# Reading an antibody interface, one variant at a time

The target is a Sporomusaceae protein containing a ribosomal protein eL8/eL30/eS12/Gadd45 domain: MKQQKVVSALGLAQKAGKIISGEFAVEKAIRSRRVKLLLVAKDSSENTKKAYRNMAEFYKIPLYEILSREVLGSCIGKHNRAALAIVDEGFKQVIDSALSDC

The starting binder is an antibody Fv: VH: EVQLVESGGGVVQPGGSLRLSCVASGFTSRYDLMNWVRQAPGKGLEWVAFVLNFADTKYYAESVRGRFTISRDDSKNTVFLQMDSLRPEDTAIYYCAKGTLLGDEGVFDAGFHHWGQGTLVTVSS VL: QSALTQPASVSGSPGQSITISCTGTTSDIGLYFLVSWYQQHPGKAPKAIIFDDSKRPSGISNRFSGSKFGNTASLTISGLQAEDEADYYCAADDSKSAALFGGGTKVTVL

A model of the two together, with the target as the first chain:
């Protein structure tokens, strides 16, 4: 699997208004049960990763640790982002398909 | 075999409106990405808008945002482009183009794999 | 101008190979964006010939090949034939649009 397909899907989901980014906005979306899939950058701090893993486990949200903060930010036309939240089931399925090379 | 047929083009004065239709036949999917792409006379290709039905997802080029509205009627396998407040620079052949986000084997491809033959829109006084 | 730059024209003799470049003037063709190529004969609709940088749709001759290095994509047509005479467009994703097309390249077969 090429990570380019994941990046393309994320860019499209952002254009569709189905990506939430930013630490506060992502946490708020998780707590309101809007998040269908959570992506956390591999180069996020261990404390950050642990916090997202704990929230994802509690709210039963699938989580992948993938790509970098730079790549996650740039695929949605923004600066570094530690995490992206996908708030649409259809885009979750598209992104899952792009990831399922494994 | 996927076929796309556009209609609704014509001559209209500046400030006027037109509604384009694109009827799809052959294999279709809720994960299809349906696009309008236009080409002004003697010029290159310009993406205009897309729609995905599964998330009511619509997106527009900056040059048409607020003036054009894309929509889809799955019961008729039809995509529409409502064009309001038309300007002379909107004069072009308008193509319907299809890609898909999730294919039969799980592989997605958002490229423009299928194209209609286009419908001409002329905006002049 | 667009963020994707193509030469205005390229020519070659029958049987030879030609290459059309498509260079991003920003980072939009970098490591992370996929490039597609379209062929358009005069008066006809475009046809997809390359997607995902280098893949060919079903029915497209293996004389067409695509590659990408850095922010430059290339379309190579080998064994050039008269029917290859057409306009060729590259396209890539962009943060502000679903597709950004290059300006097009007219291929002439001598």

The site spans helical stretches at target residues 4–16, 71–76 and 90–97, plus nearby loops. Numbering is sequential along each chain. Binder residues are marked heavy or light; unmarked residues are the target's. Every structure and effect on binding here comes from computation, not experiment.

## Variant 1

What is the predicted impact of heavy p.Leu33Gly on binding strength?

It falls sharply, and no reliable pose emerges. This CDR-H1 leucine has no steady target contact, so contacts cannot explain the loss; it may support neighbouring loops.

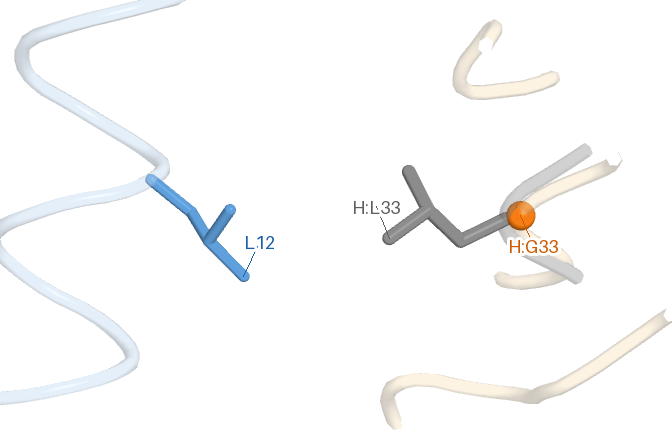
Heavy p.Leu33Gly near target Leu12, with old side chains gray, new ones orange and target residues blue. Only one of the repeated predictions is pictured each time, with dashes for its possible hydrogen bonds; the description keeps to bonds found in a majority of the models.

## Variant 2

If the binder carries heavy p.Phe108Met, does predicted binding get stronger?

No, it stays about the same. In CDR-H3, phenylalanine packs against Lys5, Ala9 and Val94, whereas methionine meets Ser8, Ala9 and Leu12. Both keep a backbone hydrogen bond to Lys5, and a flexible hydrophobe apparently suffices. The starting design remains the current lead.

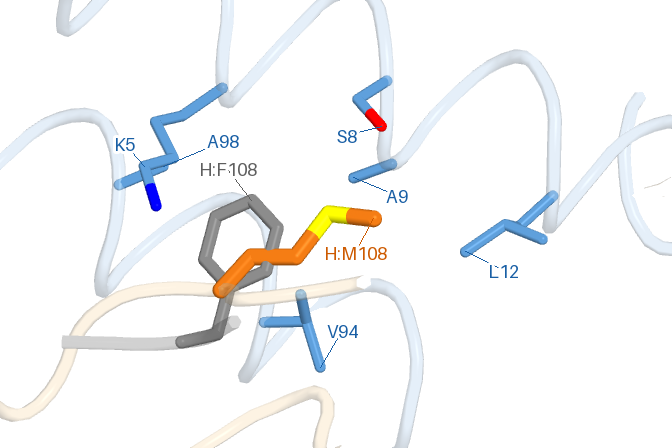
Heavy p.Phe108Met with target Lys5, Ala9, Leu12 and Val94.

## Variant 3

What does light p.Tyr32Gly do to the modelled strength of the complex?

It strengthens it, making this the current lead. The CDR-L1 tyrosine rests on Val7 and Val71; glycine only grazes Gln4 and Val7. Light Leu31 now reaches Ser74 and heavy Leu33 reaches Leu12, although light Asp93 loses its hydrogen bond to Ser8. Removing the ring may let the binder settle better.

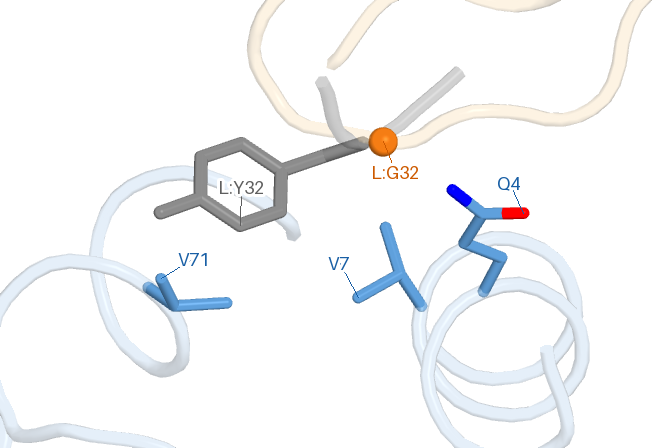
Light p.Tyr32Gly with target Gln4, Val7 and Val71.

## Variant 4

Does heavy p.Leu33Arg + p.Ala55Lys + p.Leu101Asp with light p.Leu31Tyr impair predicted binding?

Yes, severely, leaving no dependable pose. The original heavy residues touch Leu12, Phe91 and Val94, so three charges probably suit this greasy patch poorly. Light Leu31, against Ser74 and Cys75, changes too, so blame cannot be assigned.

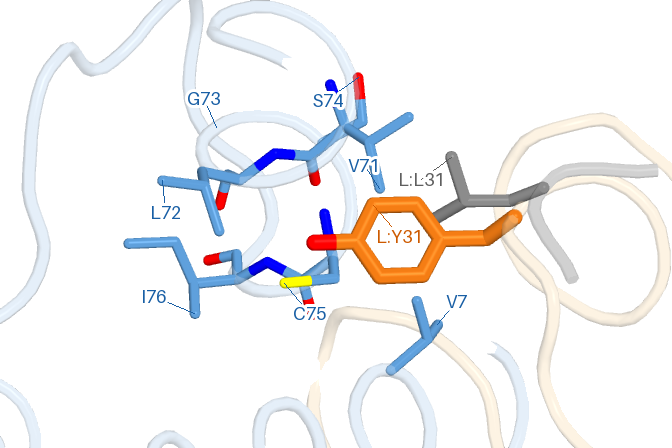
Light p.Leu31Tyr laid onto the earlier design's pose, near target Val71, Ser74 and Cys75.

## Variant 5

Is heavy p.Thr57Ile predicted to bind more strongly or more weakly than the current lead?

Far more weakly. The CDR-H2 threonine hydrogen-bonds to the Ala16 backbone. Isoleucine packs against Ala16 and Lys18 but lacks a hydroxyl, which likely matters. Heavy Leu33, Phe50 and Phe54 also lose contacts.

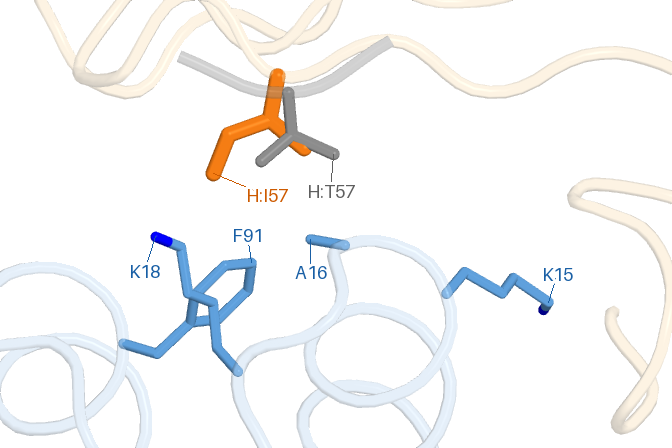
Heavy p.Thr57Ile with target Lys15, Ala16 and Lys18.

## Variant 6

Is there any predicted binding penalty from heavy p.Tyr59Arg + p.Phe108Val?

Yes, a large one, with no trustworthy pose. Arginine replaces a CDR-H2 ring lying against Lys15 and may repel that lysine. Valine may be too short to cover Ser8, Ala9 and Val94. Either could be responsible.

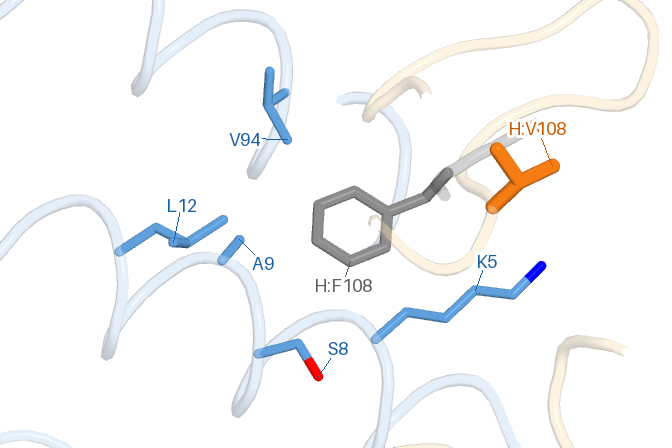
Heavy p.Phe108Val with target Ser8, Ala9 and Val94.

## Variant 7

How does heavy p.Thr57Ser with light p.Ser95Ile affect computed binding strength?

It rises greatly, and this becomes the current lead. Heavy Ser57 keeps the hydrogen bond to Ala16. In CDR-L3, light Ile95 packs against Gly77, which serine only brushed. Heavy Gly106 and Phe108 gain backbone hydrogen bonds to Ser97, though some packing on Leu12 and Gly90 goes. Neither mutation earns sole credit.

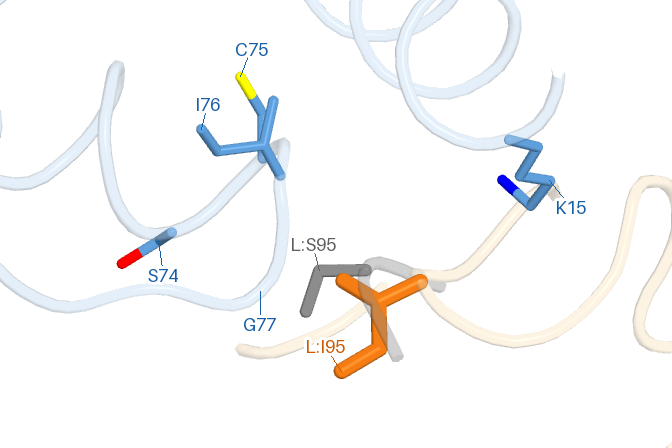
Light p.Ser95Ile with target Ser74, Cys75, Ile76 and Gly77.

## Variant 8

Would heavy p.Leu102Phe with light p.Leu31Gly + p.Gly32Glu + p.Asp93Asn strengthen predicted binding?

No, it weakens greatly. Heavy Phe102 keeps Gln93 and Val94 and adds Ser97, while light Asn93 bonds to the Ser8 backbone. However, light Gly31 gives up Ser74 and Cys75, light Glu32 only skims the surface, and heavy Phe108 loses Ala9 and Ser97. These losses plausibly dominate.

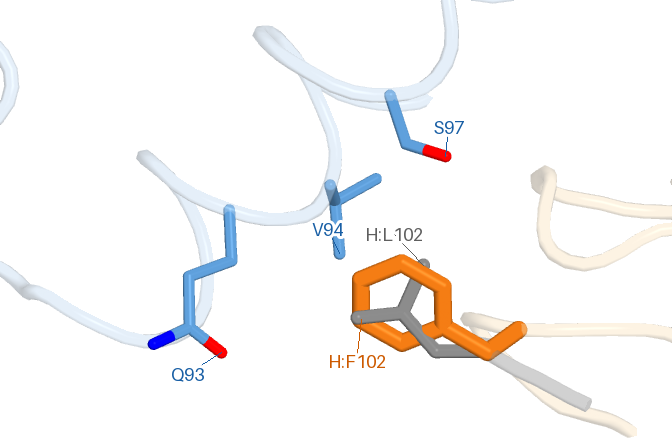
Heavy p.Leu102Phe with target Gln93, Val94 and Ser97.

## Variant 9

What does heavy p.Tyr31Glu + p.Tyr59Arg + p.Phe108Tyr with light p.Ser97Lys do to the modelled complex?

It weakens it drastically, and the pose becomes uncertain. Heavy Tyr31 normally bonds to Gln93 and covers Val94. Heavy Tyr59 and light Ser97 both contact Lys15, where two new positive charges may be unwelcome. Heavy Tyr108 also brings a hydroxyl to a largely nonpolar spot.

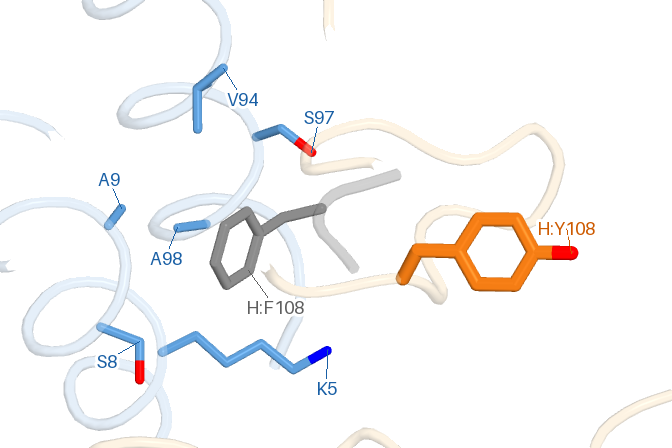
Heavy p.Phe108Tyr laid onto the earlier design's pose, near target Lys5, Ala9 and Val94.

## Variant 10

Does heavy p.Phe54Trp + p.Asp109Asn with light p.Phe33Lys + p.Asp52Asn impair predicted binding?

No, it improves binding and becomes the current lead. Heavy Trp54 retains Gly90 and Phe91, and its indole adds a hydrogen bond to Asp88. Light Lys33 keeps Val7 and Ser8 but drops Cys75. In CDR-L2, light Asn52 gives up a salt bridge to Lys5 but removes a like charge near Asp101. Heavy position 109 has no steady contact either way. The individual contributions are unresolved.

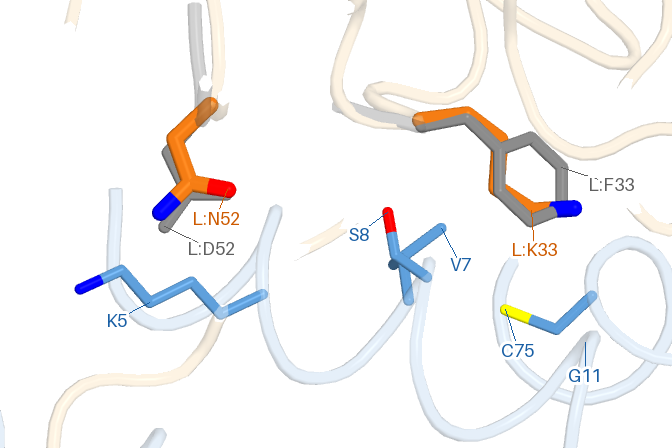
Light p.Phe33Lys + p.Asp52Asn with target Lys5, Val7, Ser8 and Cys75.

## Variant 11

Is heavy p.Val107Ile with light p.Ser97Gly a stronger or weaker predicted binder than the current lead?

Much weaker. Heavy position 107 loses only faint contacts with Lys5 and Ser97, while light Gly97 gains a backbone hydrogen bond to Lys15. The contacts do not explain this drop.

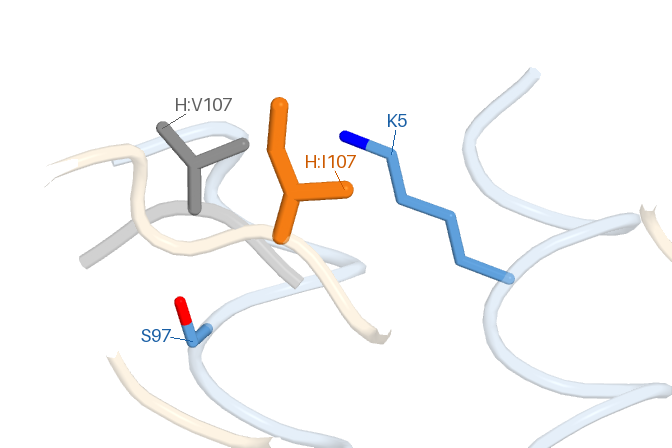
Heavy p.Val107Ile with target Lys5 and Ser97.

## Variant 12

Does heavy p.Trp54Ile with light p.Lys33Leu + p.Asp93Phe + p.Ile95Val carry a predicted penalty?

Yes, a steep one, without a credible pose. The new side chains cannot make heavy Trp54's bond to Asp88 or light Asp93's salt bridge to Lys15, which may explain it. The residues facing Val7 and Gly77 change as well.

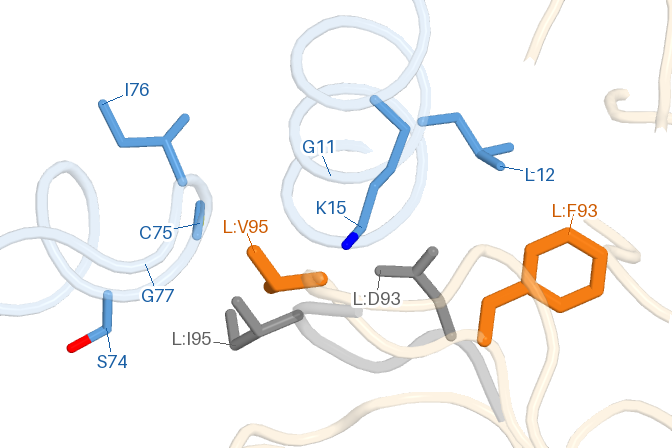
Light p.Ile95Val + p.Asp93Phe with target Gly11, Lys15 and Gly77.

## Variant 13

What is the expected impact of heavy p.Phe50Arg + p.Phe108Asp on binding strength?

It drops steeply, and no pose is dependable. Both packing rings become charges: arginine beside Lys15 and Ala16, aspartate beside Ala9 and Val94. Repulsion and the cost of burying charge are plausible causes.

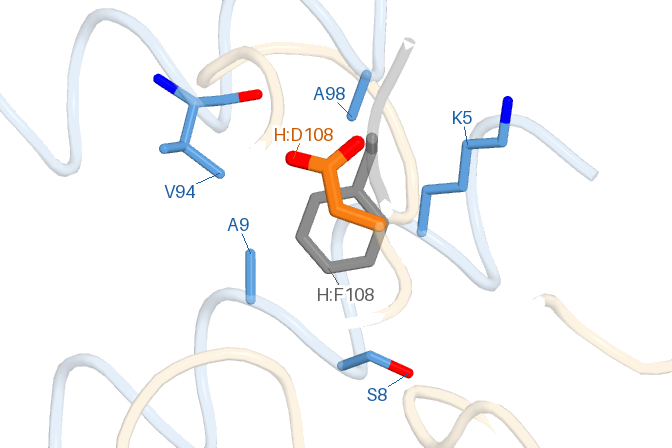
Heavy p.Phe108Asp laid onto the earlier design's pose, near target Lys5, Ala9 and Val94.

## Variant 14

With heavy p.Leu102Tyr + p.Val107Glu + p.Phe108Glu and light p.Ser97Trp, does predicted binding get stronger?

No, it gets far weaker, with the pose unresolved. CDR-H3 gains two acids and loses hydrophobes that cover Val94, probably a poor trade. Light Trp97 also adds bulk where serine only grazes Lys15.

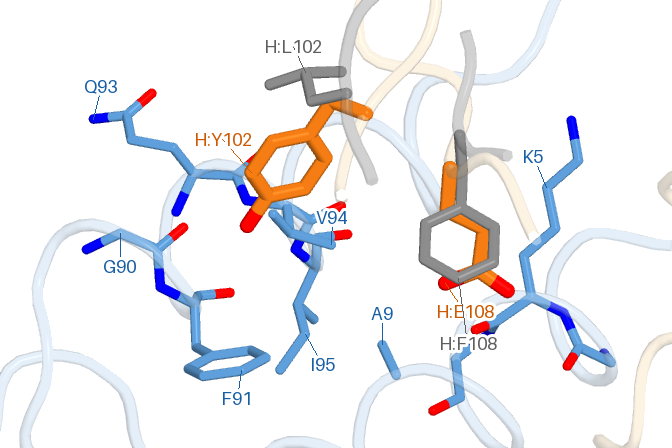
Heavy p.Phe108Glu + p.Leu102Tyr laid onto the earlier design's pose, near target Ala9, Gln93 and Val94.

## Variant 15

What does heavy p.Trp54Phe + p.Val107Leu with light p.Lys33Thr + p.Ala98Gly do to computed binding?

It weakens it greatly. Heavy Phe54 keeps Gly90 and Phe91 but loses the Asp88 bond, and light Thr33 scarcely reaches Val7 and Ser8. Heavy Leu107 and light Gly98 shed faint contacts, while CDR-H2 loses some hold on Ala16 and Lys18. Several losses may add up.

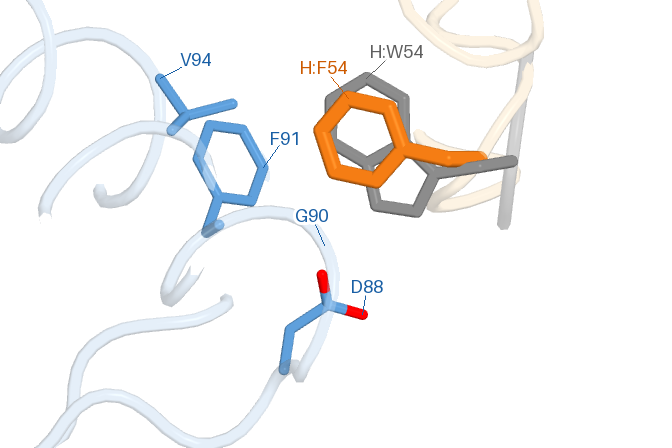
Heavy p.Trp54Phe with target Asp88, Gly90 and Phe91.

## Variant 16

Does heavy p.Tyr59Trp with light p.Asp94Glu + p.Ile95Gln + p.Ala98Asp impair modelled binding?

Yes, it does. Heavy Trp59 and light Glu94 preserve their Lys15 contacts, and light Gln95 even bonds to the Gly11 backbone. Light Asp98 has no steady contact, and light Lys33 trades Ser8 for Cys75. The contacts offer no clear cause.

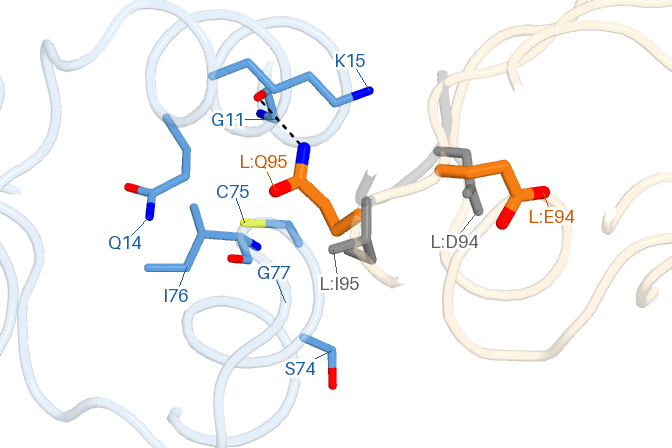
Light p.Ile95Gln + p.Asp94Glu with target Gly11, Lys15, Ile76 and Gly77.

## Variant 17

Is heavy p.Ser57Asp + p.Phe108Val with light p.Leu31Ile + p.Leu34Phe predicted to be stronger or weaker than the current lead?

Far weaker, with no reliable pose. Aspartate cannot replace the hydroxyl donor facing the Ala16 backbone, and valine shrinks the cover over Ala9 and Val94. Reshaping light Leu31, against Val7 and Val71, or light Leu34, against Gln4, Lys5 and Ser8, may also contribute.

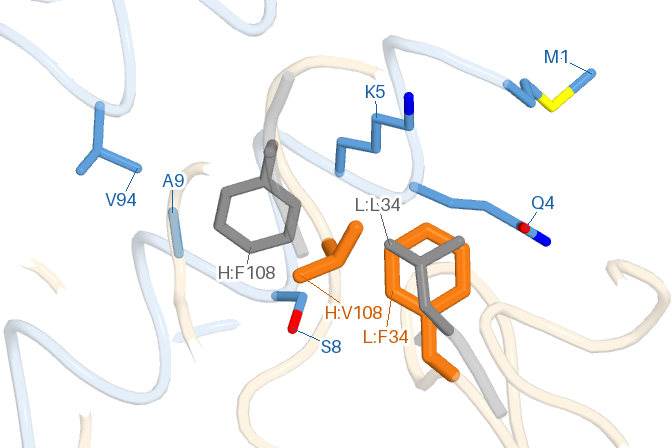
Light p.Leu34Phe and heavy p.Phe108Val with target Gln4, Lys5, Ser8, Ala9 and Val94.

## What this target wants

The best design is variant 10, which also carries the mutations of variants 3 and 7. Its interface is modelled confidently, and it is predicted to bind far better than the starting design: VH: EVQLVESGGGVVQPGGSLRLSCVASGFTSRYDLMNWVRQAPGKGLEWVAFVLNWADSKYYAESVRGRFTISRDDSKNTVFLQMDSLRPEDTAIYYCAKGTLLGDEGVFNAGFHHWGQGTLVTVSS VL: QSALTQPASVSGSPGQSITISCTGTTSDIGLGKLVSWYQQHPGKAPKAIIFNDSKRPSGISNRFSGSKFGNTASLTISGLQAEDEADYYCAADDIKSAALFGGGTKVTVL

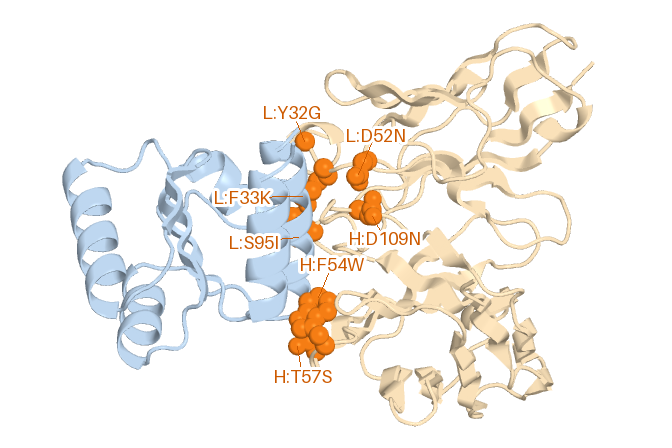
The final complex, with the target pale blue, the binder pale orange and side chains that differ from the start as orange spheres.

The predictions favor hydrophobic cover over Ala9, Leu12, Phe91 and Val94, supplied by heavy Leu33, Leu52, Leu101, Leu102 and Phe108. Methionine is tolerated at heavy 108 in the starting design. They also favor a small hydroxyl at heavy 57, facing the Ala16 backbone, and glycine over tyrosine at light 32.

Other features are supported only in combination. Heavy Trp54 reaches Asp88, heavy Phe50 and Tyr59 flank Lys15, and light Asp93 pairs with that lysine's charge. Light Leu31, Lys33 and Leu34 line the first helix, and light Ile95 covers Gly77.

The predictions argue against glycine at heavy 33 and isoleucine at heavy 57. Less directly, they discourage charges on the hydrophobic patch, positive residues near Lys15, and small side chains at heavy 108.